The target is a Nocardiopsis NTP pyrophosphatase (non-canonical NTP hydrolase), or possibly one domain of it.

Target sequence: MPNPDTPTPEVVAELFARMGIDDQGPRECIAFLAEEVGELAKATRTGDLPGVAEEIGDVGILLHRIALLHGIDLDEAVRAKADLRRARYDAEHAEG

Starting nanobody, numbered sequentially along the chain: QVQLVESGGGLVQAGGSLRLSCAASESIFSFYYMGWFRQAPGPEREFVATISISDGTTYYRNSVKGRFTISRDNAKNTVYLQMNNMKPEDTAVYYCAASRRLSGLWPESYQYWGQGTQVTVSS

Predicted complex (target, then binder):
């Protein structure tokens, strides 16, 4: 029963430590992420809604882990990238 | 009907070695992963080691890395766990598991489980 206010990176770090797999490096975690994306794709294609939710969770856990291993805040990175893409779109489609 | 049968468990002195075997009732190439989990007194089966059947890549729990080696014999449809320099904290029931899912990290990804073999390490 994790506290819902606990930041996701902390939840993920604790999970990996508890399972004894926190020494898996970025290359191992990228391989695991690719596998979970494959499972998500299969669940989506077959209309398995409980499976989609399950695999979205696993993908999220592994993406957060990879970010942690590189010292990156995932939410910050996503927001910064979205801002850049929005600004680029607006500049390219400015009224002429 | 997939069956996994563990053998090789027993009593060993601290610092000693044991080799566990897991024989599958069908070709192991029908699985993406085979691995070992263990359960000491407590609620959860704990990951020990897994091997990707397609390319032979191995993954280990931190606390067994360098002491335990997972391997396979494709012709015998058997996976092994060589356990060296054993410690009292390695005492547990060891379970062989196999998965037809691409995911090998989580216990929930494994559909087939053996009945378990007891390993006891005396100090």
């Amino acid at each position: 029963m994790p506290n819902p206010d606990t930041p996701t990176p902390e939840v993920v770090a604790e999970l990996f430590a508890r399972m004894g797999i926190d020494d898996q490096g970025p290359r191992e975690c990228i391989a695991f992420l690719a596998e979970e994306v494959g499972e998500l794709a299969k669940a989506t294609r077959t209309g398995d809604l409980p499976g989609v939710a399950e695999e979205i969770g696993d993908v999220g856990i592994l993406l957060h882990r990879i970010a942690l291993l590189h010292g990156i805040d995932l939410d910050e990175a996503v927001r910064a990238k979205a801002d850049l893409r929005r600004a680029r779109y607006d500049a390219e489609h400015a009224e002429g | 009907q997939v069956q996994l049968v563990e053998s090789g468990g027993g009593l060993v002195q601290a610092g000693g070695s044991l080799r566990l075997s897991c024989a599958a009732s069908e070709s192991i190439f029908s699985f993406y992963y085979m691995g070992w989990f263990r359960q000491a007194p407590g609620p959860e089966r704990e990951f020990v080691a897994t091997i990707s059947i397609s390319d032979g890549t191995t993954y280990y729990r931190n606390s067994v890395k360098g002491r335990f080696t997972i391997s396979r014999d494709n012709a015998k449809n058997t996976v092994y766990l060589q356990m060296n320099n054993m410690k009292p904290e390695d005492t547990a029931v060891y379970y062989c598991a196999a998965s037809r899912r691409l995911s090998g990290l989580w216990p929930e990804s494994y559909q087939y489980w053996g009945q378990g073999t007891q390993v006891t390490v005396s100090s």

All structures and binding outcomes here are computed predictions, not assay results.

Consider Y33G/L102I. The binder's Tyr33, in CDR1, packs against and hydrogen-bonds to target Glu35, while its Leu102, in CDR3, lies against target Glu35 and Glu39. Does this mutant raise, lower, or preserve binding?

Result: It lowers predicted binding, and no reliable pose emerges. Glycine cannot supply tyrosine's ring or hydroxyl, a plausible cost, though either substitution could contribute.

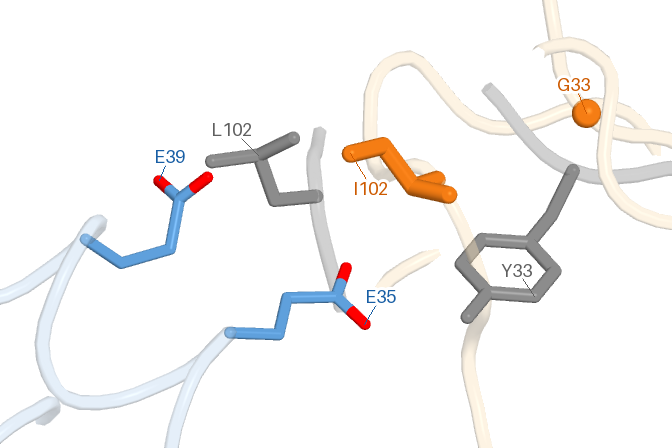
L102I and Y33G near target Glu35 and Glu39, with old side chains gray, new ones orange and target residues blue. Only one of the repeated predictions is pictured each time, with dashes for its possible hydrogen bonds; the text follows the consensus of the predictions, so the two can differ.

If we introduce Y59R/S103R/P107M, should we expect improvement? Tyr59, in the binder's CDR2, rests on target Glu28 and Phe32. In CDR3, Ser103 hydrogen-bonds to target Glu36 and Pro107 grazes target Met19.

Result: No, expect a decline, with the pose uncertain. Arginine might seem suited to an acidic surface, but it may be too long for serine's place.

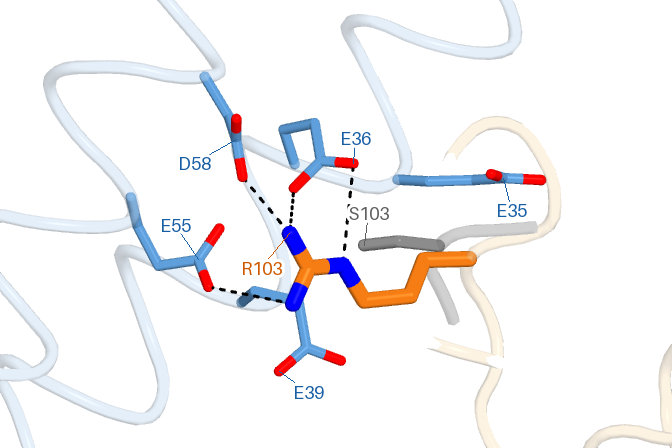
S103R with target Glu35, Glu36, Glu39, Glu55 and Asp58.

Is Y33S/S103T/W106Y bad news for binding? Besides the binder's Tyr33 and Ser103, it replaces Trp106 in CDR3, which contacts target Leu15, Phe16, Met19, Asp58 and Ile61 and hydrogen-bonds to target Glu36.

Result: Yes, predicted binding suffers, and the binder cannot be placed with confidence. Three hydrogen-bonding side chains change together, so none can be singled out.

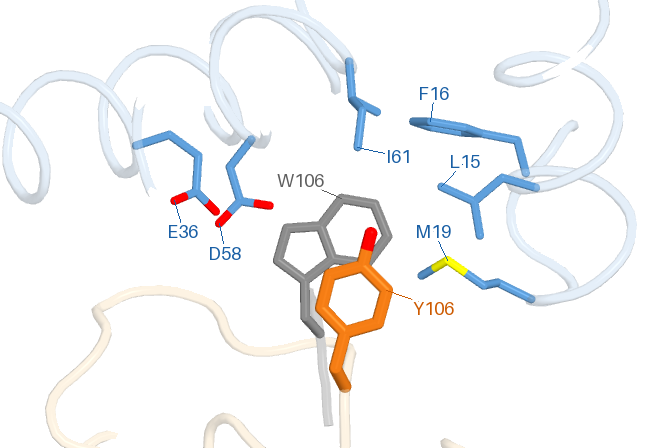
W106Y among target Leu15, Phe16, Met19, Glu36, Asp58 and Ile61.

After F29S/W106F, does the binder hold on more or less avidly? Its Phe29, in CDR1, has no lasting target contact, whereas its Trp106 has the broad footprint just described.

Result: Less avidly, by prediction, and with no dependable pose. Phenylalanine is smaller and lacks tryptophan's hydrogen-bond donor, which may matter in this starting background.

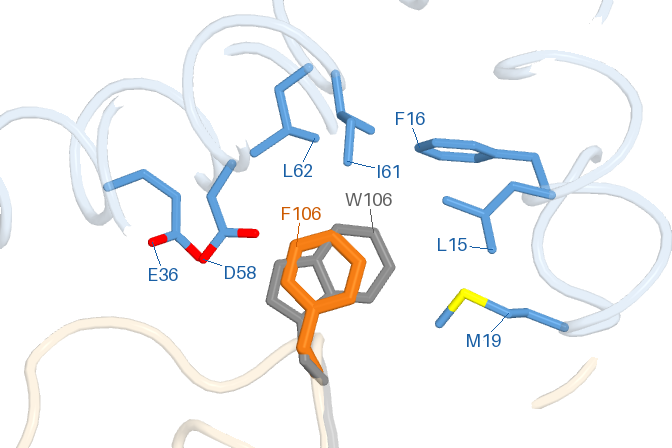
W106F with target Leu15, Phe16, Met19, Glu36, Asp58, Ile61 and Leu62.

Would Y59M/L102I likely compromise the binder's hold? Its Tyr59 lies on target Glu28 and Phe32, and its Leu102 on target Glu35 and Glu39.

Result: Unlikely; the predicted hold tightens, and this mutant becomes the running best. Met59 contacts target Gln24 and Phe32, and Ile102 contacts target Gly38 and Glu39, keeping a backbone hydrogen bond to the latter. The binder's Leu105 gains target Leu62, while its Tyr60 loses a backbone hydrogen bond to target Gln24. Flexible methionine and branched isoleucine may fit the helical surface better, but their shares are unresolved.

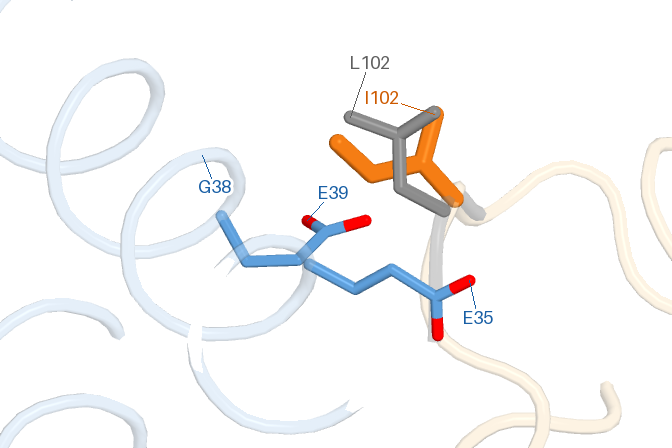
L102I beside target Glu35, Gly38 and Glu39.

Consider F29S/W106F on this new background. The binder's Phe29 still has no steady partner, and its Trp106 contacts target Leu15, Met19, Asp58 and Ile61, with hydrogen bonds to target Glu36 and Asp58. Does binding rise, fall, or hold?

Result: Predicted binding roughly holds, so the running best stays. Phe106 touches only target Met19 and Asp58, and the binder's Ser103 now packs against target Glu35. The same pair was costly earlier, so its effect evidently depends on the surrounding sequence.

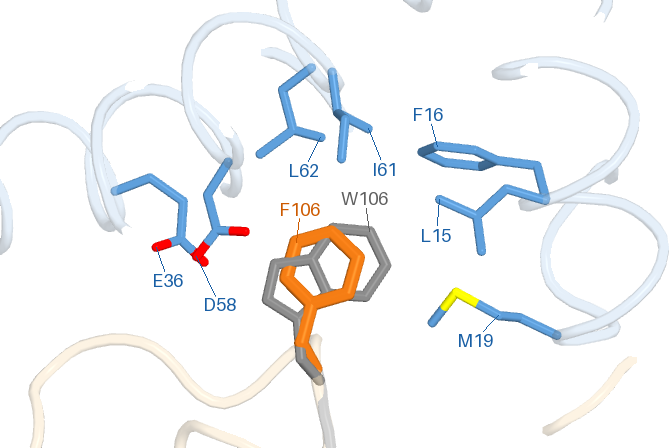
W106F near target Leu15, Met19, Glu36, Asp58 and Ile61.

If we introduce W106F/Q111G, should the binder improve? Its Trp106 has those same partners, and its Gln111, in CDR3, makes no stable target contact.

Result: Yes, improvement is expected, and both substitutions carry forward. Phe106 again meets target Met19 and Asp58, the binder's Ser103 gains target Glu35, and Gly111 finds no steady partner. The contacts do not explain the gain, although glycine might let the loop settle more easily.

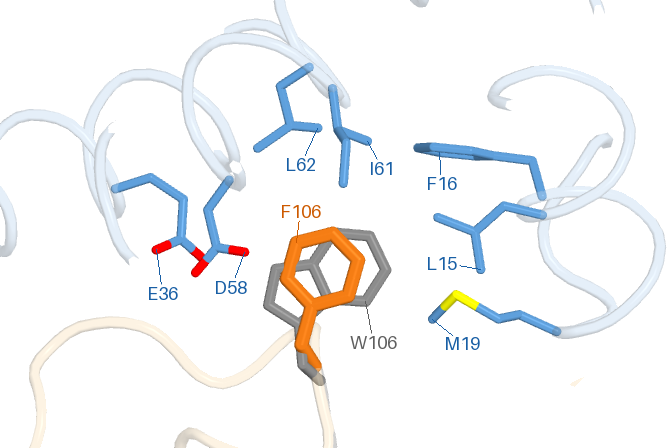
W106F with target Met19, Asp58 and neighbors including Ile61 and Leu62.

Does M59Q/F106G spell trouble? The binder's Met59 leans on target Gln24 and Phe32, and its Phe106 on target Met19 and Asp58.

Result: Yes, predicted binding suffers badly, with no credible pose. Glycine removes the ring and glutamine makes a nonpolar contact polar, so both patches probably lose packing.

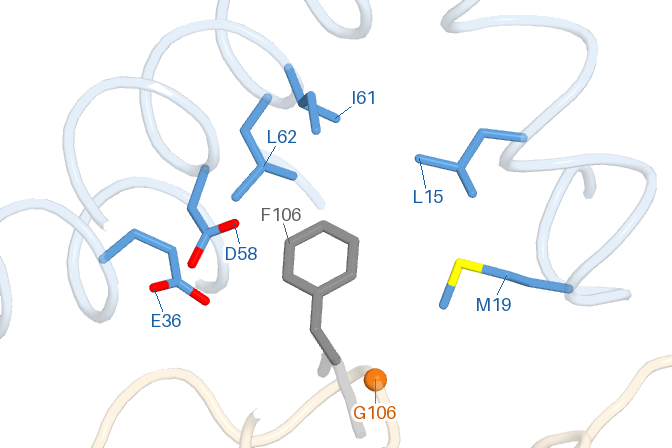
F106G laid onto the earlier design's pose, near target Met19, Asp58, Ile61 and Leu62.

After S103N/F106L, is binding more or less avid? The binder's Ser103 sits against target Glu35, and its Phe106 against target Met19 and Asp58.

Result: Much less avid in the prediction, and the pose is unresolved. Leucine stays hydrophobic but lacks a flat ring, while asparagine may crowd serine's space.

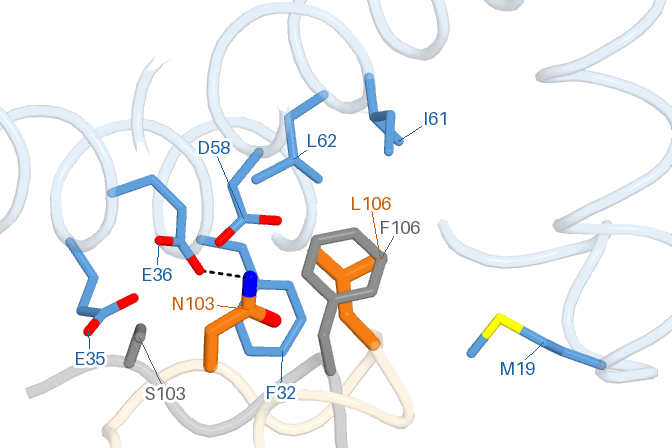
F106L and S103N near target Met19, Glu35, Glu36 and Asp58.

Would I102F/F106A weaken the hold? The binder's Ile102 fits against target Gly38 and Glu39, while its Phe106 covers target Met19 and Asp58.

Result: Yes, the predicted hold weakens greatly, leaving no trustworthy pose. A ring may be too bulky against the target helix, and alanine probably leaves a gap at binder position 106.

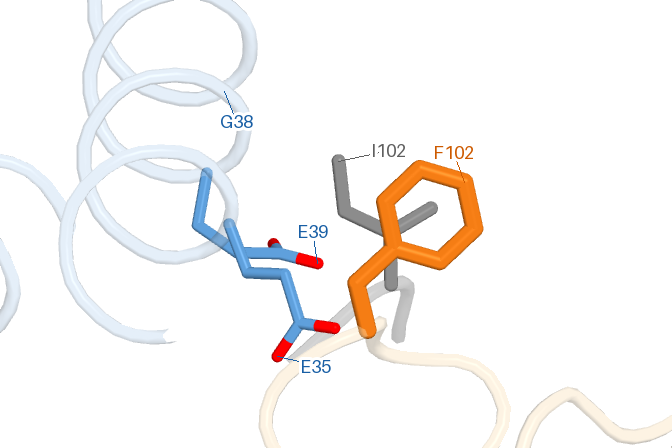
I102F laid onto the earlier design's pose, beside target Glu35, Gly38 and Glu39.

Consider Y33F/I102L. The binder's Tyr33 hydrogen-bonds to target Glu35, and its Ile102 touches target Gly38 and Glu39. Is binding raised, lowered, or preserved?

Result: Predicted binding is sharply lowered, with no settled pose. Leucine was compatible with the starting interface, so suspicion falls on the lost tyrosine hydroxyl, though this mutant does not isolate it.

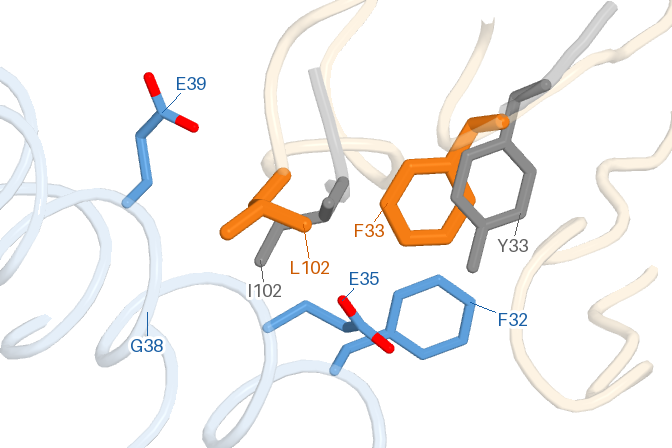
I102L and Y33F with target Phe32, Glu35, Gly38 and Glu39.

If we introduce M59Y/F106W, restoring two original residues, should we expect improvement? The binder's Met59 currently contacts target Gln24 and Phe32, and its Phe106 target Met19 and Asp58.

Result: No, expect a decline. Tyr59 returns to target Glu28 and Phe32, Trp106 recovers its wider footprint, and the binder's Tyr60 and Ser103 regain hydrogen bonds. However, binder Arg61 loses a hydrogen bond to the backbone of target Arg18, Arg101 loses its salt bridge to target Glu54, and Ser103 stops packing on target Glu35. The larger rings may gain local contacts at the expense of the overall fit.

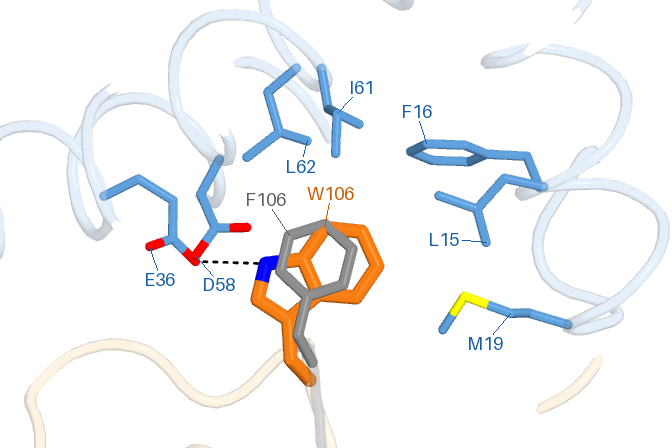
F106W among target Leu15, Met19, Glu36, Asp58 and Ile61.

Is R101N/I102V/L105Y bad news? In the binder's CDR3, Arg101 forms salt bridges with target Glu39, Glu54 and Glu55, Ile102 touches target Gly38 and Glu39, and Leu105 nestles against target Ile21, Phe32 and Leu62.

Result: Yes, predicted binding drops steeply and the placement is uncertain. Asparagine has neither the charge nor the reach for that acidic cluster, and tyrosine may overfill leucine's hydrophobic site.

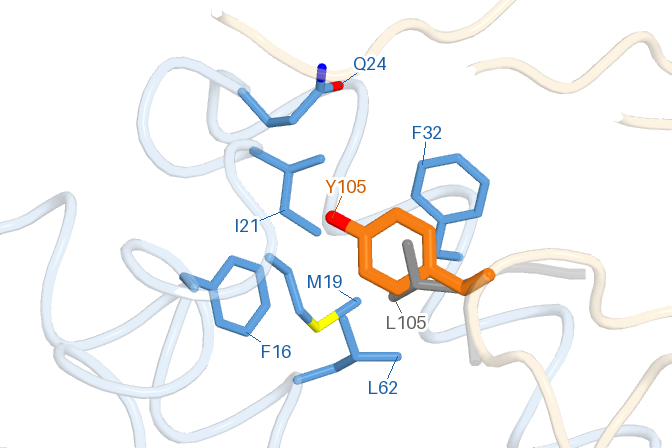
L105Y near target Met19, Ile21, Phe32 and Leu62.

After I102Y/L105Y/F106M, does the binder grip more or less avidly? These three hydrophobic CDR3 residues respectively contact target Gly38 and Glu39; Ile21, Phe32 and Leu62; and Met19 and Asp58.

Result: Far less avidly, the prediction suggests, with no convincing pose. The loop may need aliphatic side chains at 102 and 105 and a ring at 106, an arrangement this mutant reverses.

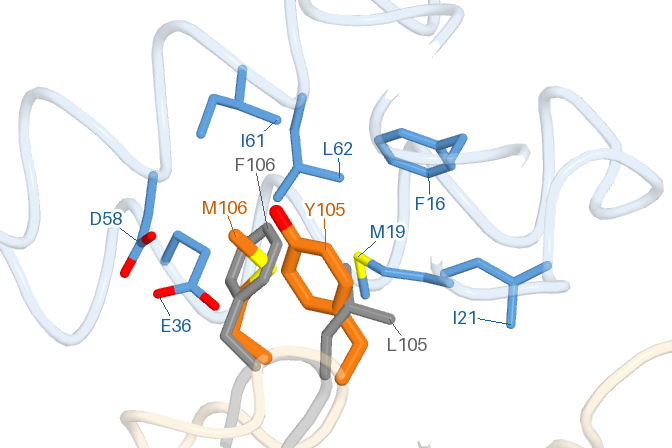
L105Y and F106M near target Met19, Ile21, Asp58 and Leu62.

Would S52R/P107I/S109H compromise the hold? The binder's Ser52, in CDR2, and Pro107 and Ser109, in CDR3, all lack steady target contacts.

Result: Unlikely; the hold is predicted to tighten, giving a new running best. Arg52 forms a salt bridge with target Glu35, and His109 hydrogen-bonds to target Glu36 and Asp58, while Ile107 has no regular partner. Longer side chains apparently reach carboxylates that the serines could not, though the credit cannot be divided.

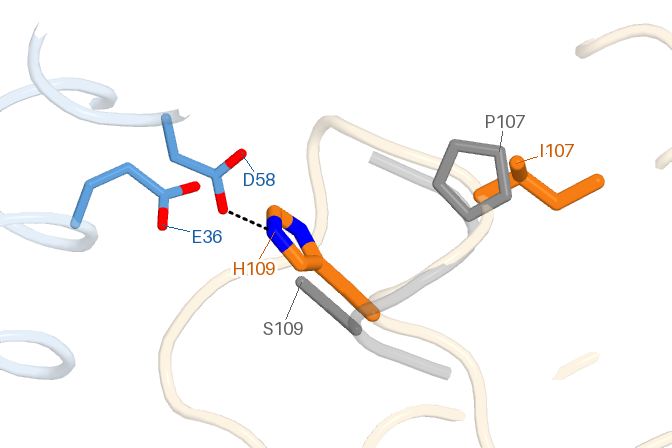
S109H and P107I with target Glu36 and Asp58.

Consider Y33K/M59N/S103A. The binder's Tyr33 hydrogen-bonds to target Glu35, Met59 contacts target Ile21, Gln24 and Phe32, and Ser103 only brushes target Glu35, Glu36 and Glu39. Does binding rise, fall, or hold?

Result: Predicted binding falls heavily, without a reliable pose. Lysine's charge may not make up for tyrosine's shape, and asparagine seems poorly matched to methionine's largely nonpolar patch.

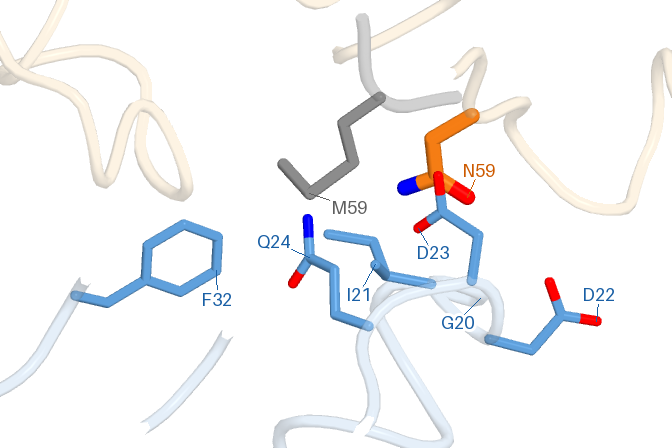
M59N near target Ile21, Gln24 and Phe32.

If we introduce Y32N/S54G/S99T, should we expect improvement? These binder positions lie in CDR1, CDR2 and CDR3 respectively, and none consistently touches the target.

Result: Yes, improvement is expected, and this mutant becomes the running best. The new residues make no steady contacts either. Elsewhere, binder Ile102 gains target Glu35, Ser103 gains a backbone hydrogen bond to target Glu39, and Phe106 gains target Leu62, while Leu105 loses target Ile21. The benefit is presumably indirect, perhaps through loop shape.

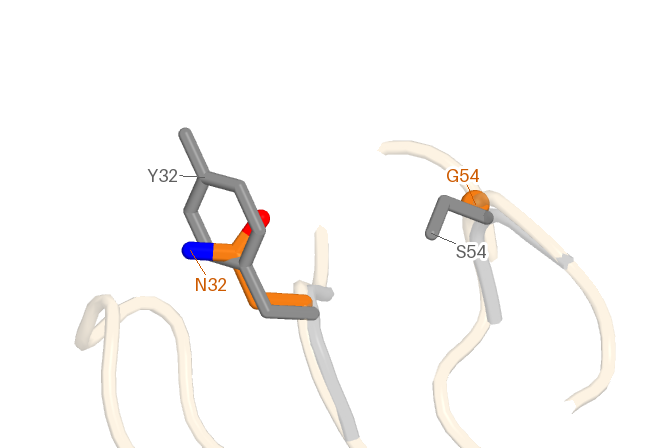
Y32N and S54G, with no target residue close enough to draw.

Does R101Y/S103R/F106L bode ill? The binder's Arg101 pairs with target Glu54 and Glu55, Ser103 engages target Glu35, Glu36 and Glu39, and Phe106 contacts target Met19, Asp58, Ile61 and Leu62.

Result: Yes, predicted binding suffers severely, and no pose is secure. Arginine moved two positions along the loop probably cannot recreate its salt bridges, and the ring at 106 is lost too.

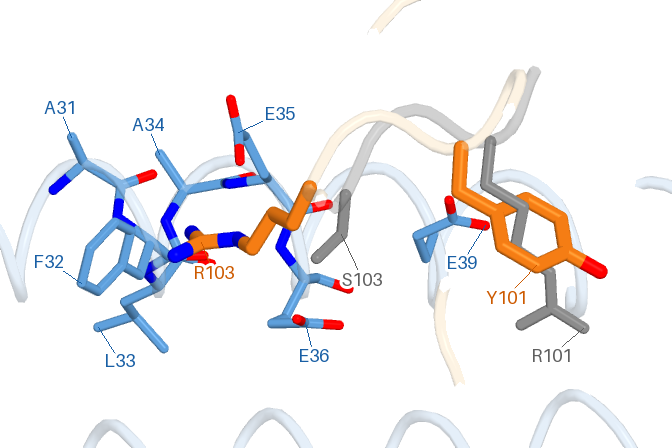
S103R and R101Y laid onto the earlier design's pose, near target Phe32, Glu35, Glu36 and Glu39.

After G104Y/L105F/F106D, is binding more or less avid? The binder's Gly104 skims target Glu35, Leu105 contacts target Met19, Phe32 and Leu62, and Phe106 lies against target Met19, Asp58, Ile61 and Leu62.

Result: Much less avid, by prediction, with the pose in doubt. Two added rings may crowd the loop, and aspartate would bring negative charge beside target Asp58 and its hydrophobic neighbors.

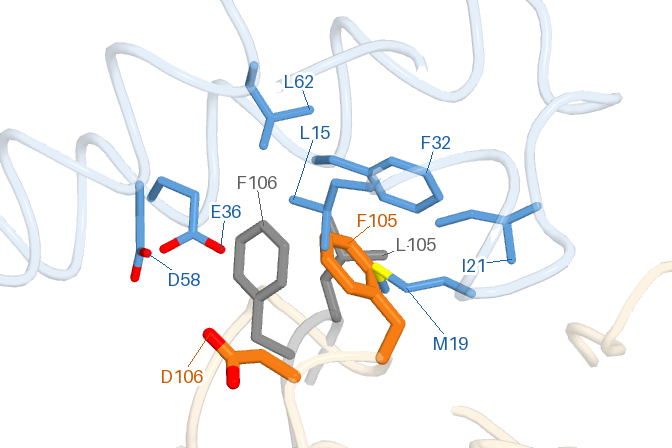
L105F and F106D laid onto the earlier design's pose, near target Met19, Phe32, Asp58 and Leu62.

The best design overall carries Y32N/S52R/S54G/Y59M/S99T/L102I/W106F/P107I/S109H/Q111G. It has a confidently modelled interface and is predicted to bind far better than the start.

Final sequence: QVQLVESGGGLVQAGGSLRLSCAASESIFSFNYMGWFRQAPGPEREFVATIRIGDGTTMYRNSVKGRFTISRDNAKNTVYLQMNNMKPEDTAVYYCAATRRISGLFIEHYGYWGQGTQVTVSS

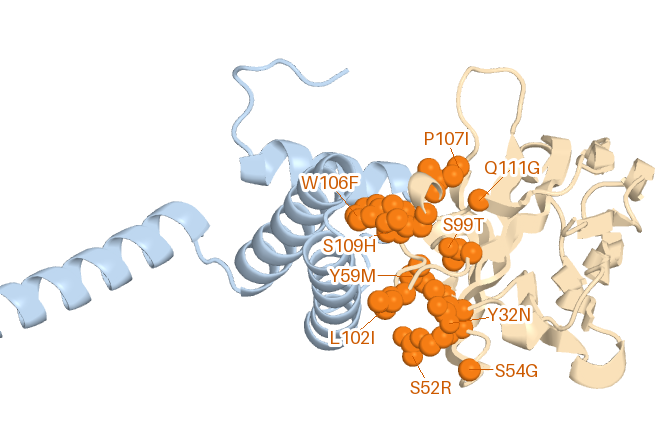
The final complex, with the target pale blue, the binder pale orange and side chains that differ from the start as orange spheres.

The predictions favor a binder that serves both the target's acidic residues and its hydrophobic patch. For the acids, they favor binder Tyr33 and Arg52 at target Glu35, Arg101 at target Glu54 and Glu55, a small Ser103 at target Glu36, and His109 at target Asp58. For packing, they favor binder Met59 and Leu105 around target Phe32, Ile102 against target Gly38 and Glu39, and Phe106 against target Met19, Ile61 and Leu62. The binder's framework also contributes, with Glu44, Phe47, Arg61, Asn62 and Lys65 engaging the target from Arg18 to Asp23, though these were never varied.

The predictions disfavor mutants that replace the binder's Tyr33, Arg101 or Ser103, put polar residues at 59, add rings at 102, 104 or 105, or remove the ring at 106. Because substitutions always came in combination, these are patterns rather than verdicts on single residues.